User: The target is a DinB superfamily protein from Bacteroidota.

Target sequence: MHPHLQKLFDTIEKQKQDLLRQIESHSSAQLQQSPPGKWSLGQVYAHLIASEQLSVQYLRKKYLGIETQPPTGIIEELKMLILVISQRLPFKFKAPKVVTDHTASFKSQEEIAQAWNQTRQELKEVLDGFQDHHLSKKVYKHPVAGKLNIQQALRFFREHLIHHTPQIKKLLKQK

Starting minibinder: LSAYVVREIVEIQLLKASGEISPEEAIDLAESLANDPDLSPEDRSDFSAFAIILKIDLANGEDDDDEDDEYLYYFFYNYYQ

A model of the two together, with the target as the first chain:
């Protein structure tokens, strides 16, 4: 893997391991417990995994055309800054209906870990294909940030985990 | 860069991405905010810069994409639950 991608990948791997450790002793009933009108722990973890799985599938397709893609510039950096700030503020936006059909059903921490580790192995395989001249090329479309490069995409993976961390911490305090 | 400006920029981009407004309508909204006398000079300046970015995106074909179905998955992936 390219060293700049390896550093970003190692960061999100550490975040994954920390999040998996936090539910290590949770039962199926605890993972499925849902506060009124809110997601359960199992649903939040399934959302994180589904988001990364869909992104890996998207990246595989976009990589096939990467050689002809233009580079990102300062406009994409500014839009990425806006996206990062928005992920750390308490904004809520309507989600598209079509995505709710991809939520996995997990019964245990072991199933969550297996699914997430599989998705991350697939991500690693995609990242192994990126060379120096690919790093600045547009490869990842975000509705707010526009067409991002692979490094910006991995920074977004990191920020998405950070965005959901307060939600997870609140759910971990419930009995 | 105020939380209000960030909120409006994200909202406009999401509306454009979903197809609820056109790229031209997004520019018009940003320009309306850039000229809103009820906003601070700093907020107006930020929306003026945003309108310029939207015009550059439109001119560069950044809004032209045949990947609408992947776009829907991409949209959810990036914005929530």
């Amino acid at each position: 893997m390219h060293p700049h991608l390896q550093k970003l990948f190692d960061t999100i791997e550490k975040q994954k391991q920390d999040l998996l450790r936090q539910i290590e002793s949770h039962s199926s009933a605890q993972l499925q417990q849902s506060p009124p009108g809110k997601w359960s722990l199992g649903q939040v973890y399934a959302h994180l995994i589904a988001s990364e799985q869909l992104s890996v599938q998207y990246l595989r397709k976009k990589y096939l055309g990467i050689e002809t893609q233009p580079p990102t510039g300062i406009i994409e950096e500014l839009k990425m800054l806006i996206l990062v700030i928005s992920q750390r503020l308490p904004f809520k936006f309507k989600a598209p209906k079509v995505v709710t059909d991809h939520t996995a059903s997990f019964k245990s921490q072991e199933e969550i870990a297996q699914a997430w580790n599989q998705t991350r192995q697939e991500l690693k395989e995609v990242l192994d294909g990126f060379q120096d001249h690919h790093l600045s090329k547009k490869v990842y479309k975000h509705p707010v940030a526009g067409k991002l490069n692979i490094q910006q995409a991995l920074r977004f993976f990191r920020e998405h985990l950070i965005h959901h961390t307060p939600q997870i911490k609140k759910l971990l305090k419930q009995k | 860069l105020s939380a209000y400006v960030v909120r409006e920029i994200v909202e406009i981009q999401l509306l454009k991405a979903s197809g609820e407004i056109s790229p031209e309508e997004a520019i018009d909204l940003a320009e309306s905010l850039a000229n809103d006398p009820d906003l601070s000079p700093e907020d107006r300046s930020d929306f003026s810069a945003f309108a310029i970015i939207l015009k550059i995106d439109l001119a560069n074909g950044e809004d032209d994409d045949d990947e609408d179905d992947e776009y829907l998955y991409y949209f959810f992936y990036n914005y929530y639950q």

Reply: All structures and outcomes here are computed predictions, not experimental measurements.

User: The first mutant is F76L, in binder helix 4, where Phe76 has no steady target contact. Is it predicted to bind more strongly?

Reply: Yes, it is predicted to bind more strongly, and becomes the incumbent. Leu76 rests against the target's Pro143. The smaller, more flexible side chain probably settles there better than a ring.

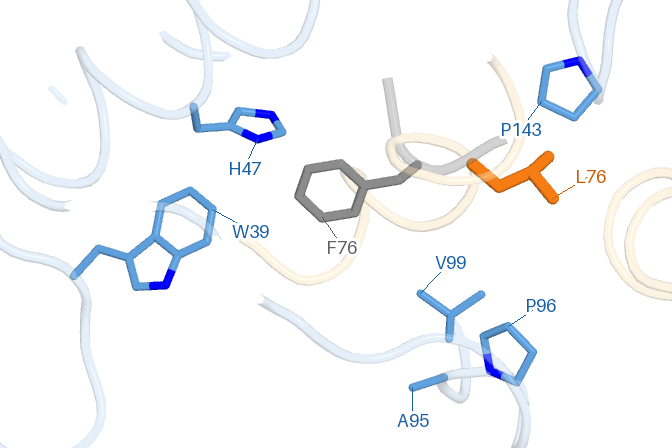
F76L near the target's Trp39, His47 and Pro143, with the old side chain gray, the new one orange and target residues blue. Dashes in these pictures mark polar contacts in a single prediction; the description keeps to bonds found in a majority of the models.

User: Next come V10T and L72W. Val10, in helix 1, touches the target's Phe93 and Val144, while Leu72, in helix 4, meets its Ser55, Tyr58 and Tyr140. Is this a predicted improvement on the incumbent?

Reply: No, a predicted step backward. Thr10 keeps both partners and adds Ser86, but Trp72 only grazes Tyr58 and Lys141. The indole may be too bulky, though a hydroxyl in valine's nonpolar site could also cost something.

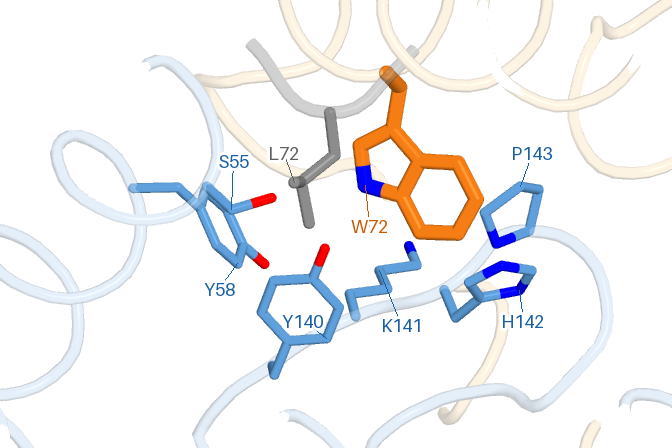
L72W with the target's Ser55, Tyr58, Tyr140 and Lys141.

User: Glu11, in helix 1, lies against the target's Phe93, and the binder's last residue, Gln81, against Trp39. What would you anticipate from E11Q with Q81N?

Reply: Essentially no change in predicted binding, so the incumbent stays. Gln11 adds a hydrogen bond to the target's Lys94 backbone, while Asn81 leaves Trp39 and merely brushes Ala95. Binder Asp65 also loses its salt bridge to Lys141. Gains and losses may cancel.

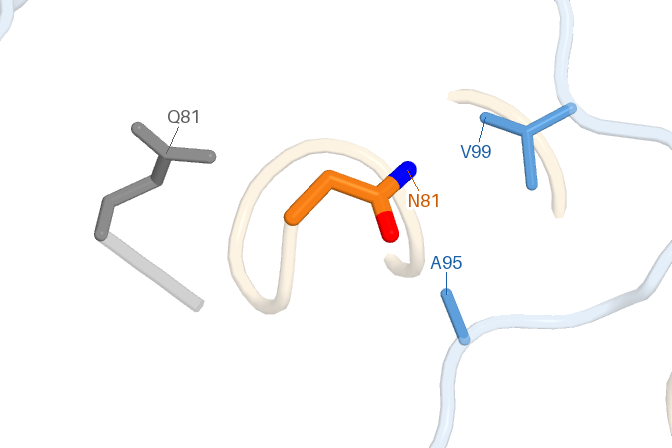
Q81N with the target's Ala95 and Val99, the old binder overlaid on the new pose.

User: Asp57, in helix 3, forms a salt bridge with the target's Lys79 but also sits near its like-charged Glu76. Would you expect D57R to loosen the binder's hold?

Reply: Yes, the predicted hold loosens greatly, and no reliable binding arrangement emerges. Reversing the charge probably turns attraction to Lys79 into repulsion, outweighing any relief near Glu76.

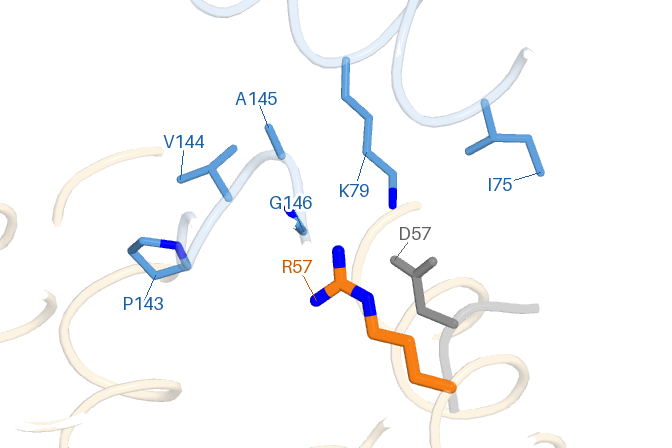
D57R with the target's Ile75, Lys79 and Val144.

User: Tyr73, in helix 4, only skims the target's Val99 and Lys141. Is Y73F predicted to bind more strongly?

Reply: No, predicted binding is comparable, and Tyr73 stays. Phe73 has no consistent contact. Elsewhere, binder Asp68 gains a salt bridge to Lys62 as Asp65 loses its own to Lys141. The hydroxyl seems to matter little here.

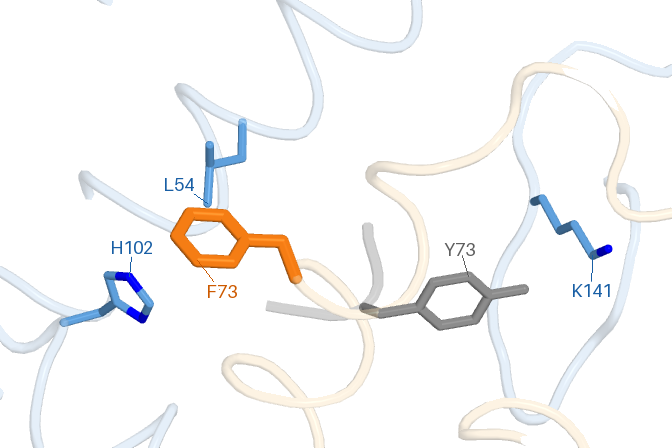
Y73F with the target's Leu54, His102 and Lys141.

User: Ser18, in helix 1, grazes the target's Pro96, and Ile53, in helix 3, lightly touches its Ile75, Leu78 and Lys79. Do the predictions put S18P with I53V ahead of the incumbent?

Reply: No, they put it behind. Pro18 makes no lasting contact, Val53 no longer reaches Leu78, and binder Arg7 loses a hydrogen bond to the target's Lys92 backbone. Proline may disturb the helix, or valine may be too short; the pair cannot separate these.

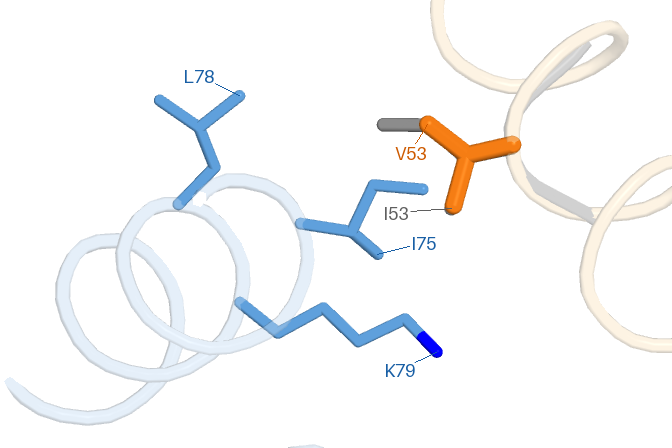
I53V with the target's Ile75, Leu78 and Lys79.

User: Ile56, in helix 3, leans on the target's Ile75. In the following loop, Glu62 pairs with its Lys138 while lying near Glu76, and Asp63 brushes Lys141. What would you anticipate from I56F, E62M and D63N together?

Reply: A large predicted decline, with the binder's placement left uncertain. Removing two negative charges near target lysines is a plausible cause, as is crowding Ile75 with a ring.

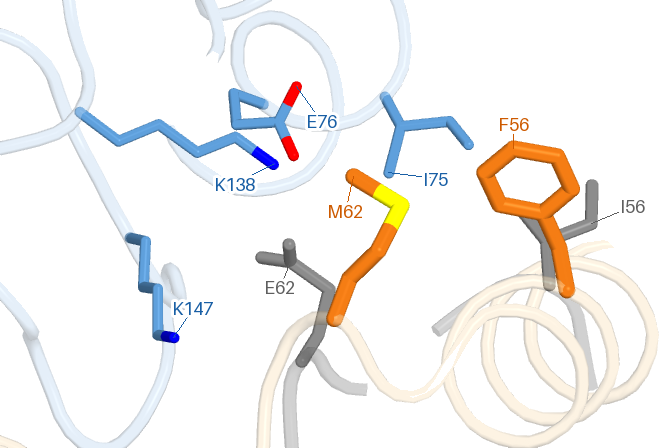
E62M and I56F overlaid on the incumbent's pose, with the target's Ile75, Glu76, Lys138 and Lys147.

User: Asp65, in that loop, forms a salt bridge with the target's Lys141. In helix 4, Tyr74 touches its His102 and Tyr80 its Phe93. Would you expect D65N, Y74R and Y80F to loosen the hold?

Reply: No, the predicted hold tightens, and all three substitutions enter the incumbent. Asn65 hydrogen-bonds to Lys141, Arg74 just reaches Val99, and Phe80 nestles among Leu83, Phe93, His142 and Val144. Binder Glu11 also gains a hydrogen bond to the Lys94 backbone. Shedding the hydroxyl may let the ring sit deeper in a largely nonpolar pocket, but no substitution can be credited alone.

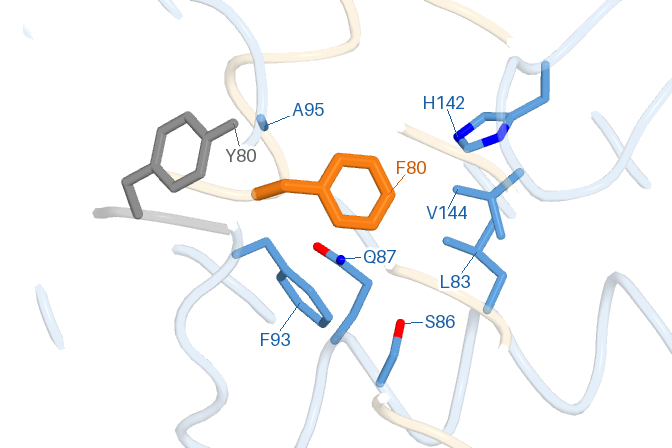
Y80F with the target's Leu83, Phe93, His142 and Val144, the old binder overlaid on the new pose.

User: Leu1, at the binder's N-terminus, lies on the target's Ile82, and Phe80 occupies the pocket just described. Is L1A with F80L predicted to bind more strongly?

Reply: No, it is predicted to bind far more weakly, with no dependable docking. Both substitutions shrink hydrophobic side chains, so lost packing at either site could explain it.

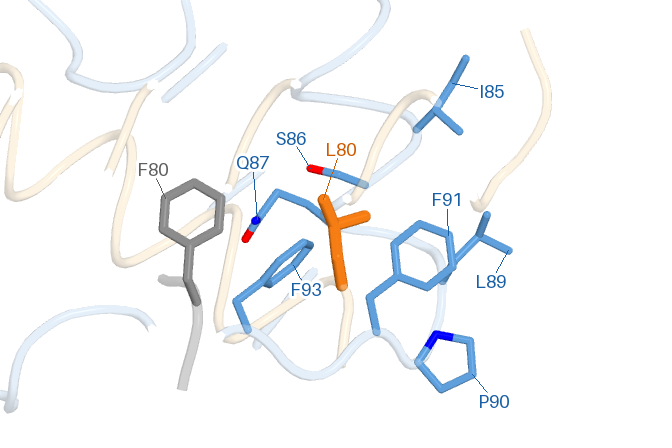
F80L overlaid on the incumbent's pose, with the target's Ser86, Gln87, Phe91 and Phe93.

User: Binder Asp57 still pairs with the target's Lys79, near Glu76. Is D57K a predicted improvement?

Reply: No, a large predicted step backward, without a trustworthy complex. Lysine and arginine fare alike, which points to their shared positive charge facing Lys79, although both are also much longer than aspartate.

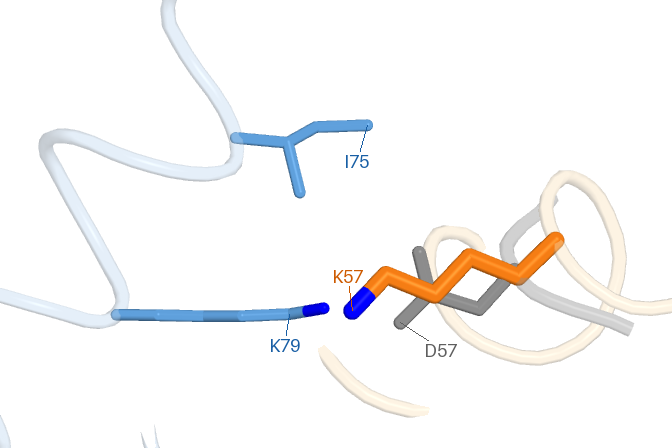
D57K overlaid on the incumbent's pose, with the target's Ile75 and Lys79.

User: In helix 4, Asp68 rests on the target's Tyr58 and forms a salt bridge with Lys61, while Asn78 grazes its His47, Val98 and Val99. What would you anticipate from D68L with N78Y?

Reply: A steep decline in predicted binding, and no clear placement. Leucine cannot keep the salt bridge, and tyrosine may be too large for its site. Either could be responsible.

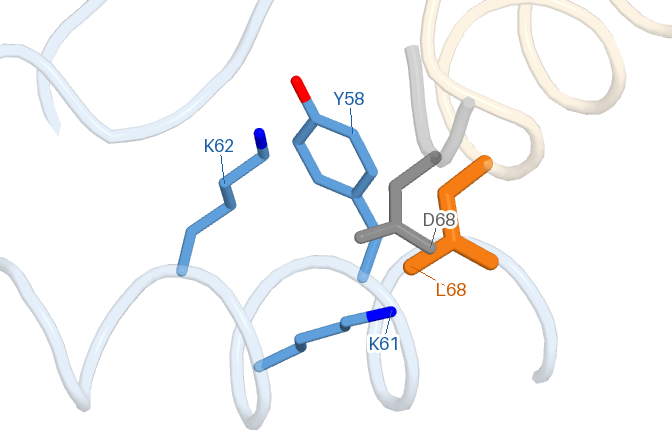
D68L with the target's Tyr58, Lys61 and Lys62.

User: Binder Leu72 now sits against the target's Tyr58 and Tyr140. Would you expect L72V to loosen the hold?

Reply: Yes, the predicted hold loosens. Val72 keeps Tyr58 but loses Tyr140, and binder Glu11 lets go of Lys94. Valine is probably too short to span both rings. Together with the tryptophan mutant, this suggests that leucine's size suits the site.

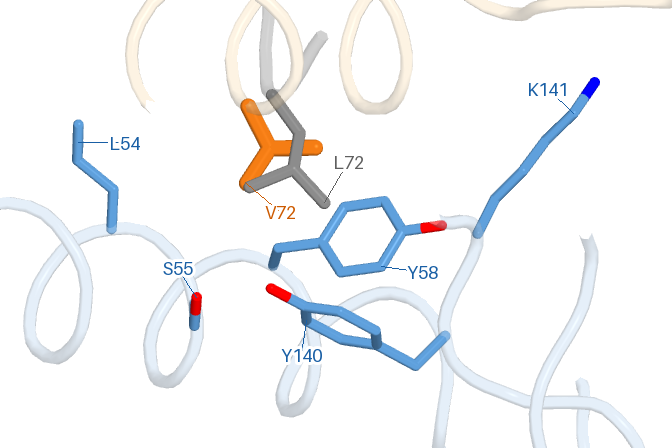
L72V with the target's Leu54, Tyr58 and Tyr140.

User: Binder Val10 touches the target's Phe93 and Val144, the loop residue Asp66 pairs with its Lys62, and Tyr77, in helix 4, covers Pro143. Is the mutant with V10E, D66E and Y77G predicted to bind more strongly?

Reply: No, its predicted binding is far weaker. Glu66 keeps the salt bridge, but Glu10 trades its nonpolar contacts for a hydrogen bond to Ser86, and Gly77 hardly reaches Pro143. Binder Ala3, Val6 and Arg7 all lose the target's Phe91. Lost hydrophobic packing is the likely cause, and glycine may also destabilize the helix.

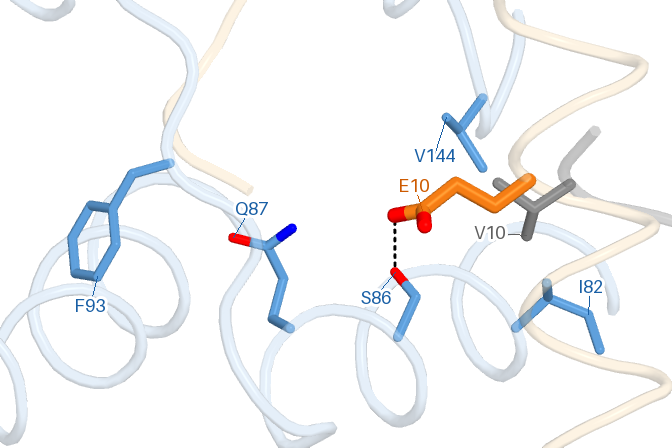
V10E with the target's Ser86, Phe93 and Val144.

User: Binder Asp68 still meets the target's Tyr58 and Lys61. Is D68E predicted to improve on the incumbent?

Reply: No, it is a major predicted setback, with no convincing bound arrangement. Since the charge is kept, aspartate's short reach may matter, which would also fit the leucine mutant. The contacts do not explain why one extra methylene costs so much.

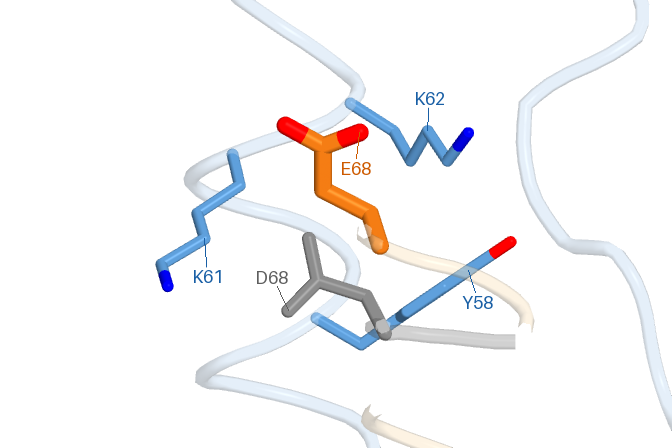
D68E with the target's Tyr58, Lys61 and Lys62.

User: In helix 4, Asn78 lightly touches the target's His47, Val98 and Val99, while Tyr79 hydrogen-bonds to its Ser51 and lies against Phe156 and His160. What would you anticipate from N78Q with Y79S?

Reply: A predicted improvement, so both join the incumbent. Gln78 touches Val99 and hydrogen-bonds to His47 and the Thr100 backbone. Ser79 hydrogen-bonds to His47 and His160, and through its backbone to His163. Binder Arg74 also gains a backbone hydrogen bond with Thr100. Glutamine's reach and serine's compactness may suit this histidine-rich patch, though their contributions are not separated.

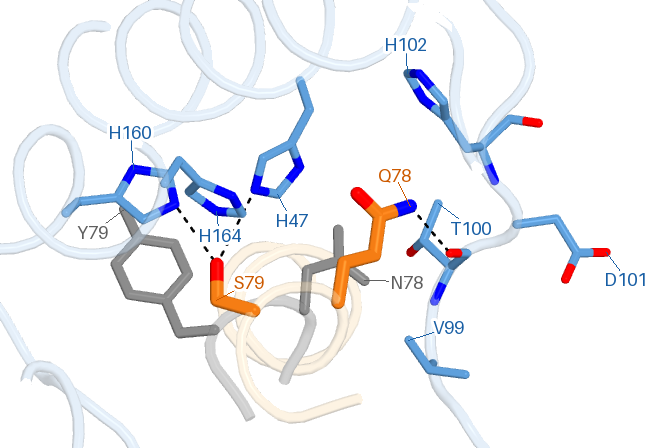
Y79S and N78Q with the target's His47, Val99, Thr100 and His160.

User: Which design is best overall?

Reply: The one carrying D65N, Y74R, F76L, N78Q, Y79S and Y80F. It is predicted to bind far better than the start, with a confidently modelled interface.

Final sequence: LSAYVVREIVEIQLLKASGEISPEEAIDLAESLANDPDLSPEDRSDFSAFAIILKIDLANGEDDNDEDDEYLYRFLYQSFQ

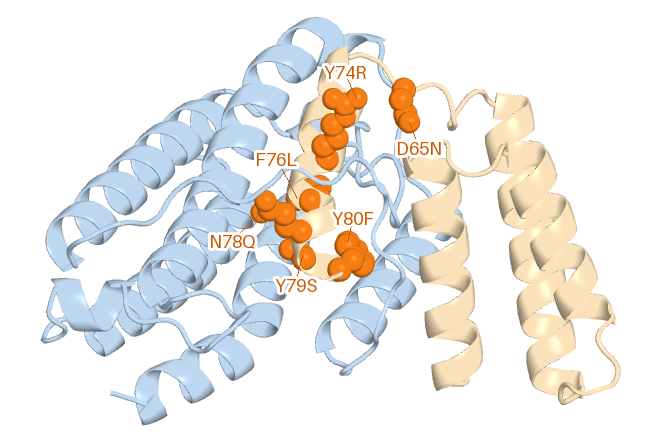
The final complex, with the target pale blue, the binder pale orange and side chains that differ from the start as orange spheres.

User: What does this target want from a binder?

Reply: The predictions favor hydrophobic packing from two binder helices. In helix 1, Val6, Ile9, Val10 and Leu14 cover the target's Ile82, Phe91, Phe93 and Val144. In helix 4, they favor leucine at 72 against Tyr58 and Tyr140, and leucine at 76 against Pro143, with Tyr77 alongside and Phe80 in the Phe93 pocket.

They also favor aspartates at binder positions 57 and 68, facing the target's Lys79 and Lys61, an acidic loop near its other lysines, and, as a pair, the hydrogen-bonding Gln78 and Ser79 at its histidines.

They disfavor positive charge at binder position 57, even glutamate at 68, and valine at 72. With less certainty, since these changes come in combinations, they argue against polar residues at 10, tryptophan at 72, glycine at 77 and a smaller side chain at 80.